# Antibody substitutions against a macro domain-containing protein

The target is a macro domain-containing protein from *Thomasclavelia spiroformis*.

Target sequence: MGFKIINGDITEIESDAIVNAANSYLRQGGGVCGAIFNKAGAKELQNECDQKGYCKPGEAIITKGYNLKAKYIIHAVGSDLS

Starting antibody Fv, numbered sequentially along each chain: VH: QVQLLESGAELARPGASVKLSCKASGYTFTNRQMQWVRQRPGQGLEWIGAIFPNYDVPRYSQKFKGKATLTADTSSSTASMQLSSLASEDSAVYYCARYENGKIYWGQGTSVTVSS VL: DIQMTQSPSSLSASLGGKVTITCKANQDVNDYLAWYQHKPGKGPRLLIYYADDLESGISSRFSGSGSGRDYSFSISNLEPEDAATYYCLQNIGILITFGGGTKLEIK

Predicted complex (target, then binder):
């Protein structure tokens, strides 16, 4: 199966999962992270993230997609590349 | 239910160190943020920092780097803050607080008095 | 860092009246804004969280509103026990910052 690049709002993509560029504390951020939280339902998503707690750089956790068209959100915390 | 039991009042001399403790119960201590805040007499509230007890990565406000050291002992569900090189401006009430679901719940505070 | 500008710094108001306090952030805090009541000798008490959600057990005389960078807090039908210092707090992300506080006196 091939790879496809699309222009679009990640919050409107129909898929099994979308990826959030998360911080280690799993708190709502700005930009794309903020858009994902707002579209999913910020309070409900934040509550599930708070139950997950801390996510180490280089790791990821999965939550429900809530009001997103995607079923799940993969919250990936980037490694510190500095 | 959820309880934060802070250590008793401290009286210290300038230049000394003190260690404040905050014993938590009624929630999963190890994977939740514990916050520390102070209020000097007649002043507003100041955030000191936060810690996840399971992880050795506390975060501090710039003002309190080098002044405060946050630790946690998961076996006793106790968060601690050491204040070093105490000066009169460090006289304040110090609160521990926990974050959960957009809310911050506070302990009753610990008074620290620094006098010559 | 996110800075919160709270106004006014003090208020005096009559029983049964209404007051409004504002907080302005220097960055968008996306409704991660809470309001606390603080009385001497006690820890701050949560009143409003997520900008406009009333905490369980808190009177509906307290209300919050606003979005983005501009937030307001109101107390209606003032009672004597409302005399206190009120603070806004932002908690978007890890770092927490407070407004300077508003001392409310009931005359």
């Amino acid at each position: 199966m091939g790879f496809k690049i699309i222009n679009g709002d990640i919050t409107e993509i129909e898929s099994d999962a979308i990826v959030n560029a998360a911080n280690s504390y799993l708190r709502q951020g700005g930009g794309v992270c903020g858009a994902i939280f707002n579209k999913a339902g910020a309070k409900e998503l934040q509550n599930e993230c708070d139950q997950k707690g801390y996510c180490k750089p280089g790791e990821a956790i999965i939550t429900k997609g809530y009001n997103l068209k995607a079923k799940y959100i993969i919250h990936a915390v980037g490694s510190d590349l500095s | 239910q959820v309880q934060l039991l802070e250590s008793g009042a401290e009286l210290a001399r300038p230049g000394a160190s003190v260690k404040l403790s905050c014993k938590a119960s009624g929630y999963t201590f190890t994977n939740r943020q514990m916050q520390w805040v102070r209020q000097r007499p007649g002043q507003g509230l100041e955030w000191i920092g936060a810690i996840f007890p399971n992880y050795d990565v506390p975060r501090y406000s710039q003002k309190f780097k080098g002044k405060a050291t946050l630790t946690a002992d998961t076996s006793s569900s106790t968060a601690s803050m050491q204040l070093s090189s105490l000066a009169s401006e460090d006289s304040a009430v110090y609160y521990c607080a926990r974050y959960e679901n957009g809310k911050i719940y506070w302990g009753q505070g610990t008074s620290v008095t620094v006098s010559s | 860092d996110i800075q919160m500008t709270q106004s006014p710094s003090s208020l005096s108001a009559s029983l049964g009246g209404k007051v409004t306090i504002t907080c302005k952030a220097n960055q968008d805090v996306n409704d991660y804004l809470a309001w606390y009541q603080h009385k001497p000798g006690k820890g701050p008490r949560l009143l409003i969280y997520y900008a406009d959600d009333l905490e369980s057990g808190i009177s509906s005389r307290f209300s919050g509103s606003g979005s983005g960078r501009d937030y307001s807090f109101s107390i209606s039908n003032l009672e004597p026990e409302d005399a206190a210092t009120y603070y806004c707090l932002q908690n978007i992300g890890i770092l927490i910052t407070f407004g300077g506080g508003t001392k409310l006196e009931i005359k």

All structures and binding effects here are computed rather than measured, and may be mistaken.

## Step 1: light-chain N30Q

What does lengthening this CDR-L1 amide do?

Prediction: Expected affinity is essentially unchanged. Glutamine keeps the hydrogen bond to target N38 and adds others to Q28 and the G29 backbone, without evident benefit. The starting design remains the parent.

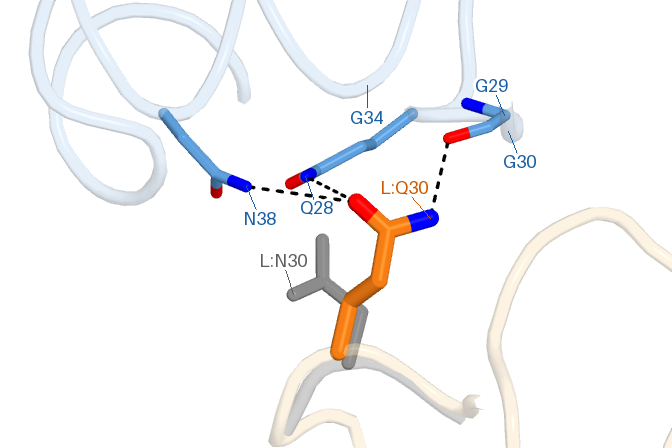
Light-chain N30Q near target Q28, G29 and N38, with the old side chain gray, the new orange and the target blue. The close-ups each come from a single predicted structure, whose polar contacts are dashed; the text goes by what most predictions agree on, which may be fewer bonds.

## Step 2: heavy-chain R32E/Y99Q, light-chain N30L/Y32F

What if four hydrogen-bonding residues change together?

Prediction: Predicted binding is weaker. In the parent they bond to target Q51, D50, N38 and Q28, respectively. The variant has no reliable pose, so the cause is unclear.

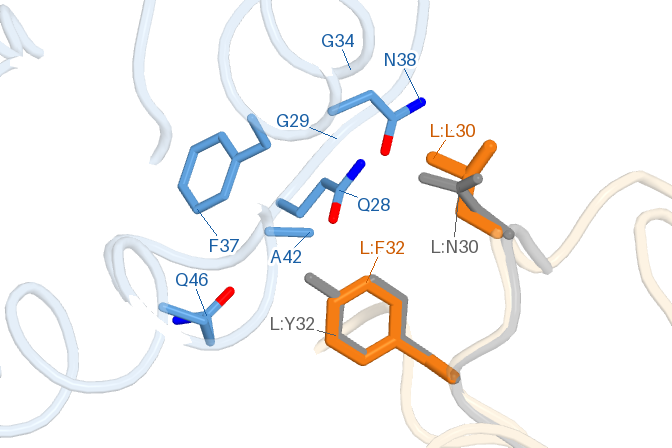
Light-chain Y32F and N30L, laid onto the parent's pose, near target Q28, N38 and Q46.

## Step 3: light-chain I92Q

How does a polar side chain fare here in CDR-L3?

Prediction: The substitution is expected to enhance affinity, and is kept. Isoleucine grazes target Q28, and glutamine only brushes R27 and Q28. The gain may be indirect: heavy-chain N31 now hydrogen-bonds to the target's Q51 backbone, and light-chain Y32 to Q46.

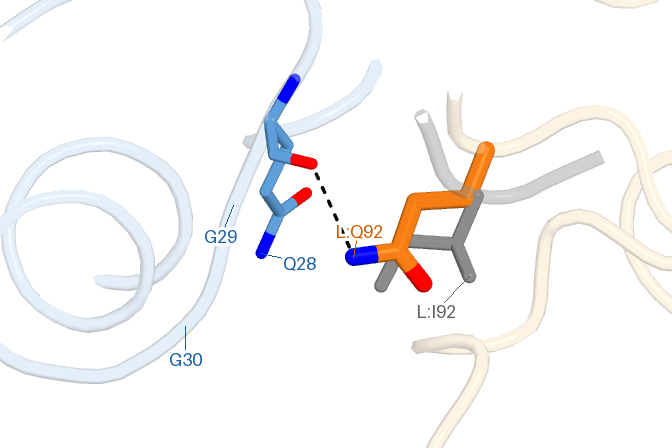
Light-chain I92Q near target Q28, G29 and G30.

## Step 4: heavy-chain F52Y/G102Y, light-chain Y50G/G93L

What follows when two glycines gain side chains and two aromatics change?

Prediction: Predicted affinity falls sharply. In the parent, heavy-chain F52 rests against target Y25, G53 and Y54, and light-chain Y50 against K43, while the glycines lie by D50 and R27. Crowding or lost packing could be responsible, but no dependable pose emerges.

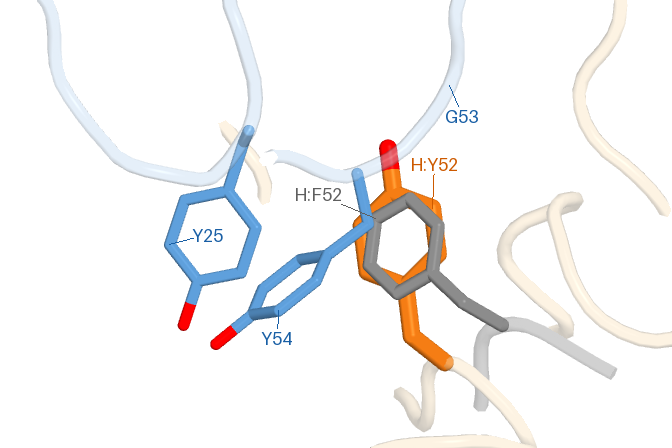
Heavy-chain F52Y near target Y25, G53 and Y54.

## Step 5: heavy-chain F52I, light-chain Y32F

What comes of trading a ring for isoleucine and removing a hydroxyl?

Prediction: The pair is predicted to strengthen binding greatly, and joins the parent. Heavy-chain I52 still meets target Y25 and Y54. Light-chain F32 gives up hydrogen bonds to target Q28 and Q46 and lies against A42, K43 and Q46, whose aliphatic portions plausibly suit a nonpolar ring. Heavy-chain Q33 gains packing with target Y25 and R27, while light-chain D53 loses its salt bridge to K43. Neither substitution can be credited alone.

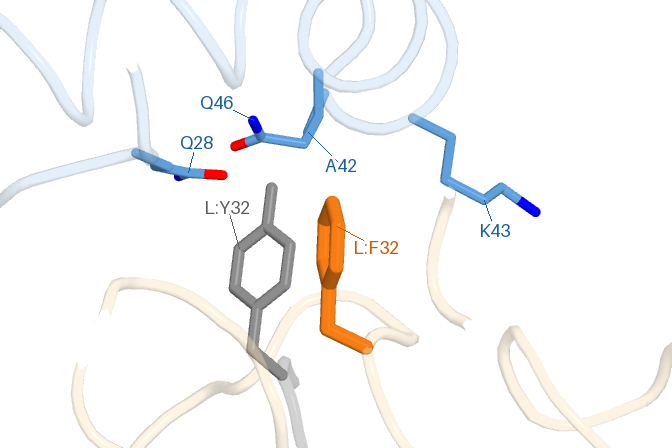
Light-chain Y32F near target Q28, A42, K43 and Q46.

## Step 6: heavy-chain N101D, light-chain G93S

How do two modest changes in the CDR3 loops combine?

Prediction: Predicted binding is much weaker. The parent's heavy-chain N101 touches target N47 and makes a backbone hydrogen bond to D50; light-chain G93 makes one to R27. With the variant's pose uncertain, contacts offer no explanation.

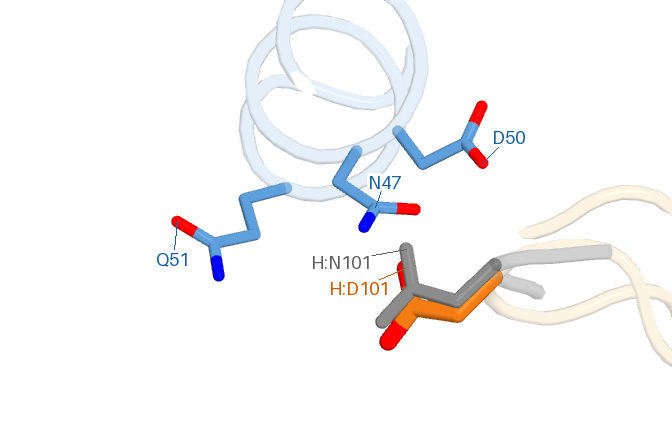
Heavy-chain N101D near target N47, D50 and Q51.

## Step 7: heavy-chain Y99V, light-chain Y50N

What happens when two tyrosines shrink?

Prediction: This is expected to reduce affinity substantially. In the parent, heavy-chain Y99 contacts target R27 and hydrogen-bonds to D50, while light-chain Y50 contacts K43 and hydrogen-bonds to N47. Shorter side chains may not reach these partners, though no trustworthy pose confirms it.

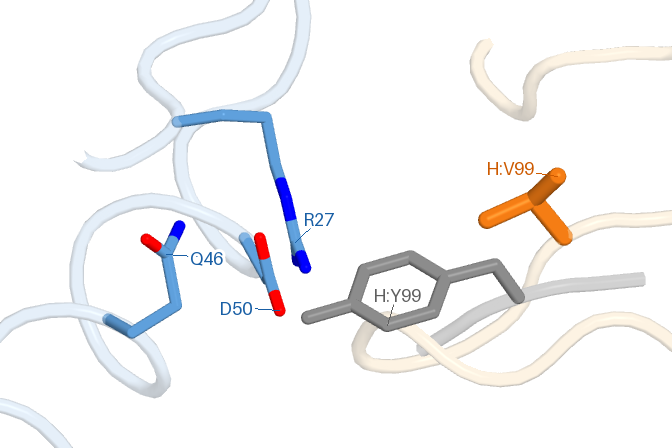
Heavy-chain Y99V near target R27, Q46 and D50.

## Step 8: heavy-chain Y55S, light-chain Q92F/G93S/I96F

What if CDR-H2 loses a ring while CDR-L3 gains two?

Prediction: Predicted affinity rises, and all four substitutions carry forward. The pose shifts. Heavy-chain S55 only grazes target Y54, giving up tyrosine's broad contact with S24, Y25, Y54, K56 and P57. Light-chain F92 keeps packing against target Q28 and makes a backbone hydrogen bond to R27, as position 93 loses its own. Light-chain F96 reaches target R27, where isoleucine had no stable contact. Aromatic rings suit arginine's flat, charged group, which may contribute.

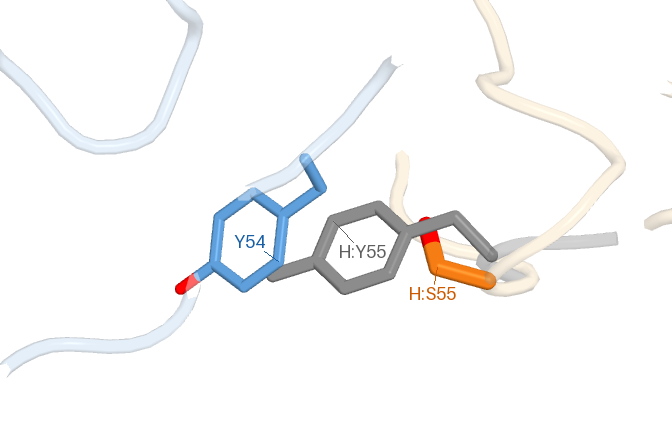
Heavy-chain Y55S near target Y54, with the old binder laid onto the new pose.

## Step 9: heavy-chain S55W/N101Y, light-chain Y50P/S93Y

What do three large aromatics and a proline do?

Prediction: They are predicted to weaken binding severely. The substitutions remove heavy-chain N101's amide beside target N47 and light-chain Y50's ring beside K43, and add bulk where serines skim Y54 and R27. Clashes are plausible, but the pose is unresolved.

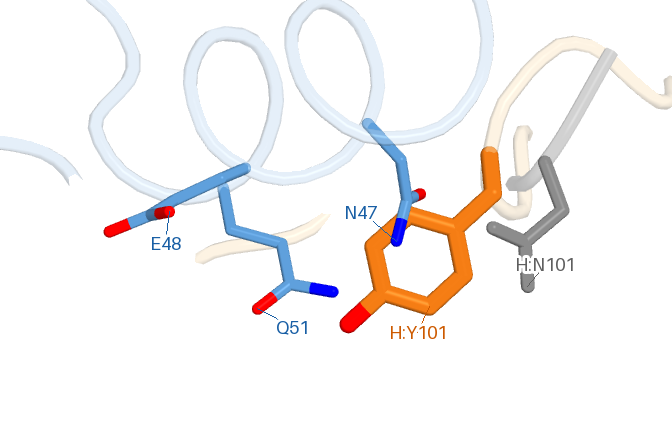
Heavy-chain N101Y, laid onto the parent's pose, near target N47, E48 and Q51.

## Step 10: heavy-chain N31S/R32Y/I52F, light-chain N91Q

How does restoring heavy-chain F52 fare alongside three other substitutions?

Prediction: Predicted binding is weaker. Heavy-chain F52 adds contact with target Y25, and light-chain Q91 retains the backbone bond to R27. However, heavy-chain S31 and Y32 only brush target Q51, against which N31 had packed, and heavy-chain Q33 loses its bond to the D50 backbone. Those losses may outweigh the added contact.

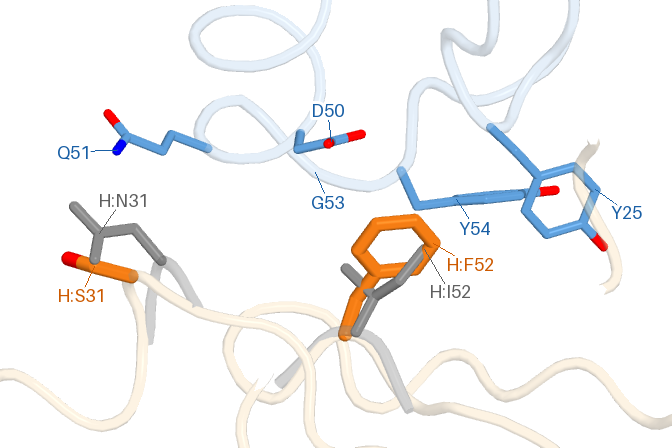
Heavy-chain I52F and N31S near target Y25, Q51, G53 and Y54.

## Step 11: heavy-chain V57I/N101I

What is the effect of isoleucine in both CDR-H2 and CDR-H3?

Prediction: Predicted affinity falls steeply. Heavy-chain position 57 moves from target Y54 to Y25 and P57. Heavy-chain I101 lies against target N47, D50 and Q51 but loses the hydrogen bond to N47. A greasy side chain may suit this polar patch poorly.

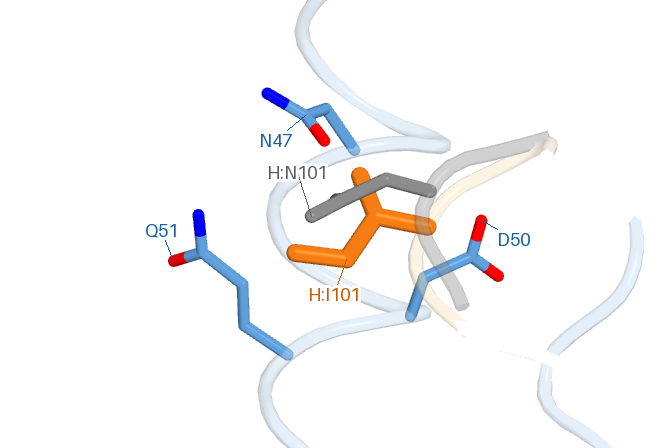
Heavy-chain N101I near target N47, D50 and Q51, with the old binder laid onto the new pose.

## Step 12: heavy-chain N101T

What about a small polar side chain here, on its own?

Prediction: It is expected to reduce affinity greatly. Threonine touches target N47 without hydrogen-bonding to it. Heavy-chain N31, Q33 and I52 also lose contacts with target Q51, D50 and G53, suggesting that position 101 helps seat the heavy chain.

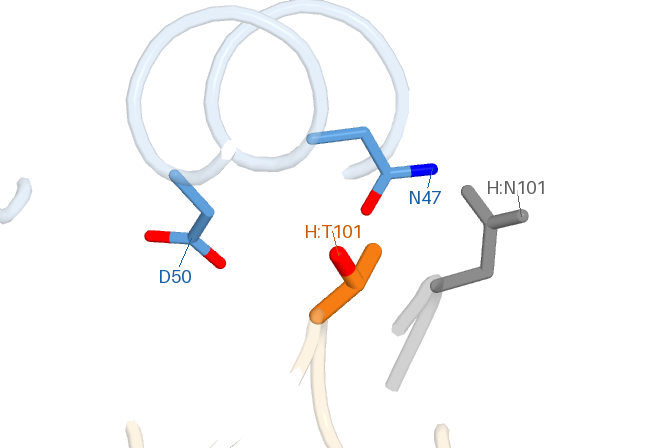
Heavy-chain N101T near target N47 and D50.

## Step 13: heavy-chain Y99L, light-chain S93D

What happens when two lightly contacting residues change, one becoming acidic?

Prediction: Predicted binding is far weaker. Heavy-chain Y99 skims target R27 and D50, and leucine only D50. Light-chain D93, like serine, merely grazes target R27, forming no salt bridge. Heavy-chain Q33 loses its bond to target D50, but these small changes hardly explain so large a drop.

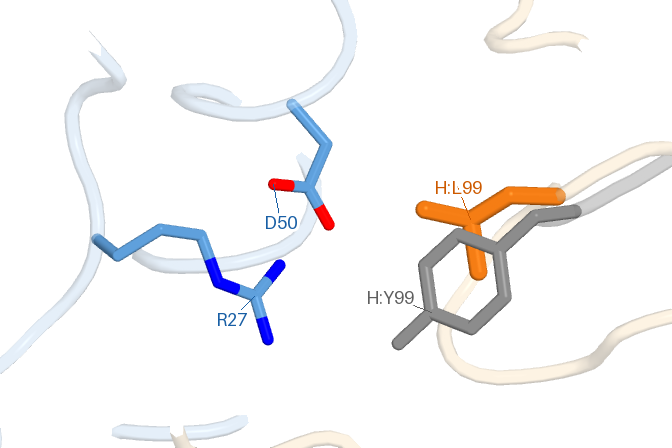
Heavy-chain Y99L near target R27 and D50.

## Step 14: heavy-chain P58S/N101T, light-chain F32I/F96V

How does threonine fare when a proline and two phenylalanines also change?

Prediction: The set is predicted to weaken binding greatly. Heavy-chain T101 now hydrogen-bonds to target N47 and D50, but S58 loses proline's light touch on Y25. Light-chain I32 leaves target A42, K43 and Q46, and V96 loses R27. The new hydrogen bonds apparently cannot compensate.

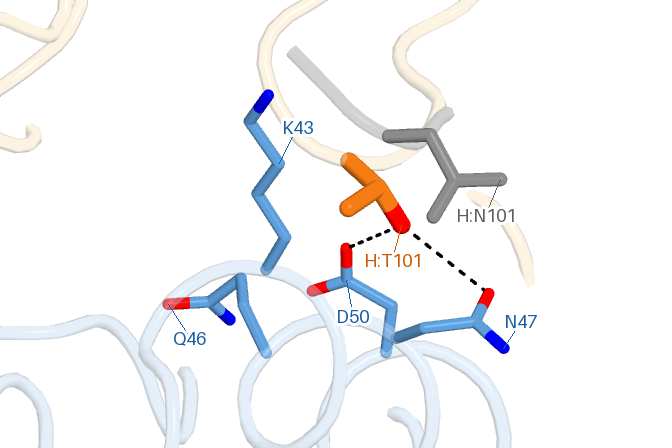
Heavy-chain N101T near target Q46, N47 and D50, with the old binder laid onto the new pose.

## Step 15: heavy-chain N101D

What does aspartate do here by itself?

Prediction: Predicted affinity holds about level, and the parent stays. Aspartate still rests against target N47, with a backbone hydrogen bond. Its asparagine-like shape may matter more than its charge. Both substitutions from step 6 thus appear tolerable in this later parent.

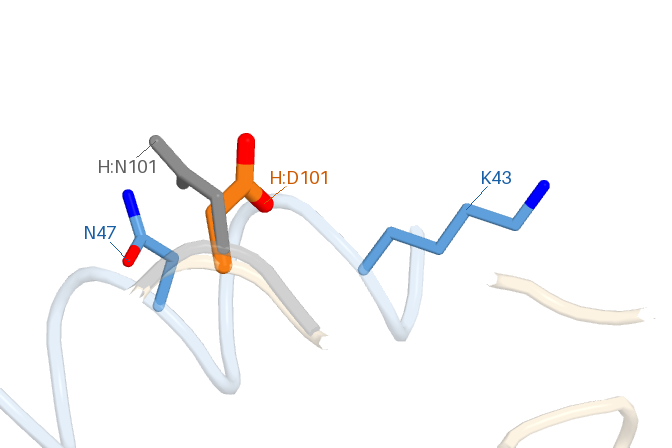
Heavy-chain N101D near target K43 and N47.

## The resulting design

The best design comes from step 8, carrying heavy-chain F52I/Y55S and light-chain Y32F/I92F/G93S/I96F. Its modelled interface is confident, and its predicted binding is much stronger than the start's.

Final sequence: VH: QVQLLESGAELARPGASVKLSCKASGYTFTNRQMQWVRQRPGQGLEWIGAIIPNSDVPRYSQKFKGKATLTADTSSSTASMQLSSLASEDSAVYYCARYENGKIYWGQGTSVTVSS VL: DIQMTQSPSSLSASLGGKVTITCKANQDVNDFLAWYQHKPGKGPRLLIYYADDLESGISSRFSGSGSGRDYSFSISNLEPEDAATYYCLQNFSILFTFGGGTKLEIK

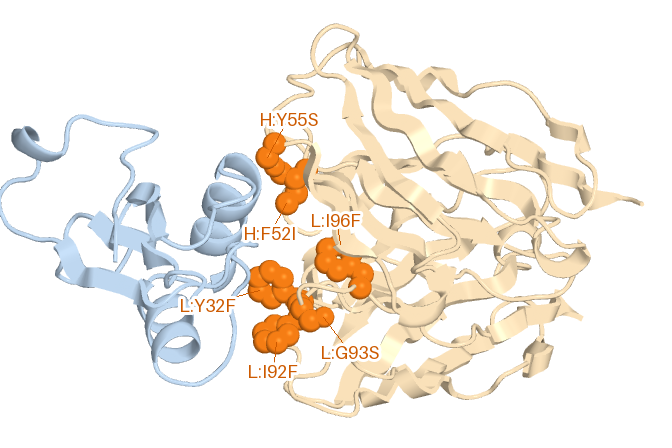
The final complex, target pale blue and binder pale orange, with side chains differing from the start as orange spheres.

## What this target wants

The predictions favor light-chain phenylalanines: F32 against target Q28, A42, K43 and Q46, and F92 and F96 around Q28 and R27. Backbone hydrogen bonds from light-chain 91 and 92 also hold target R27, and light-chain N30 bonds to Q28 and N38. On the heavy chain, they favor nonpolar I52 and V57 against target Y54, and amides at 31 and 33 beside Q51 and D50. Much of this evidence comes from combined substitutions.

At heavy-chain 101, facing target N47, the predictions favor asparagine or aspartate and disfavor threonine, and probably isoleucine and tyrosine too. They also caution against replacing heavy-chain Y99 or light-chain Y50: every variant doing so has lower predicted affinity, although neither position is tested alone.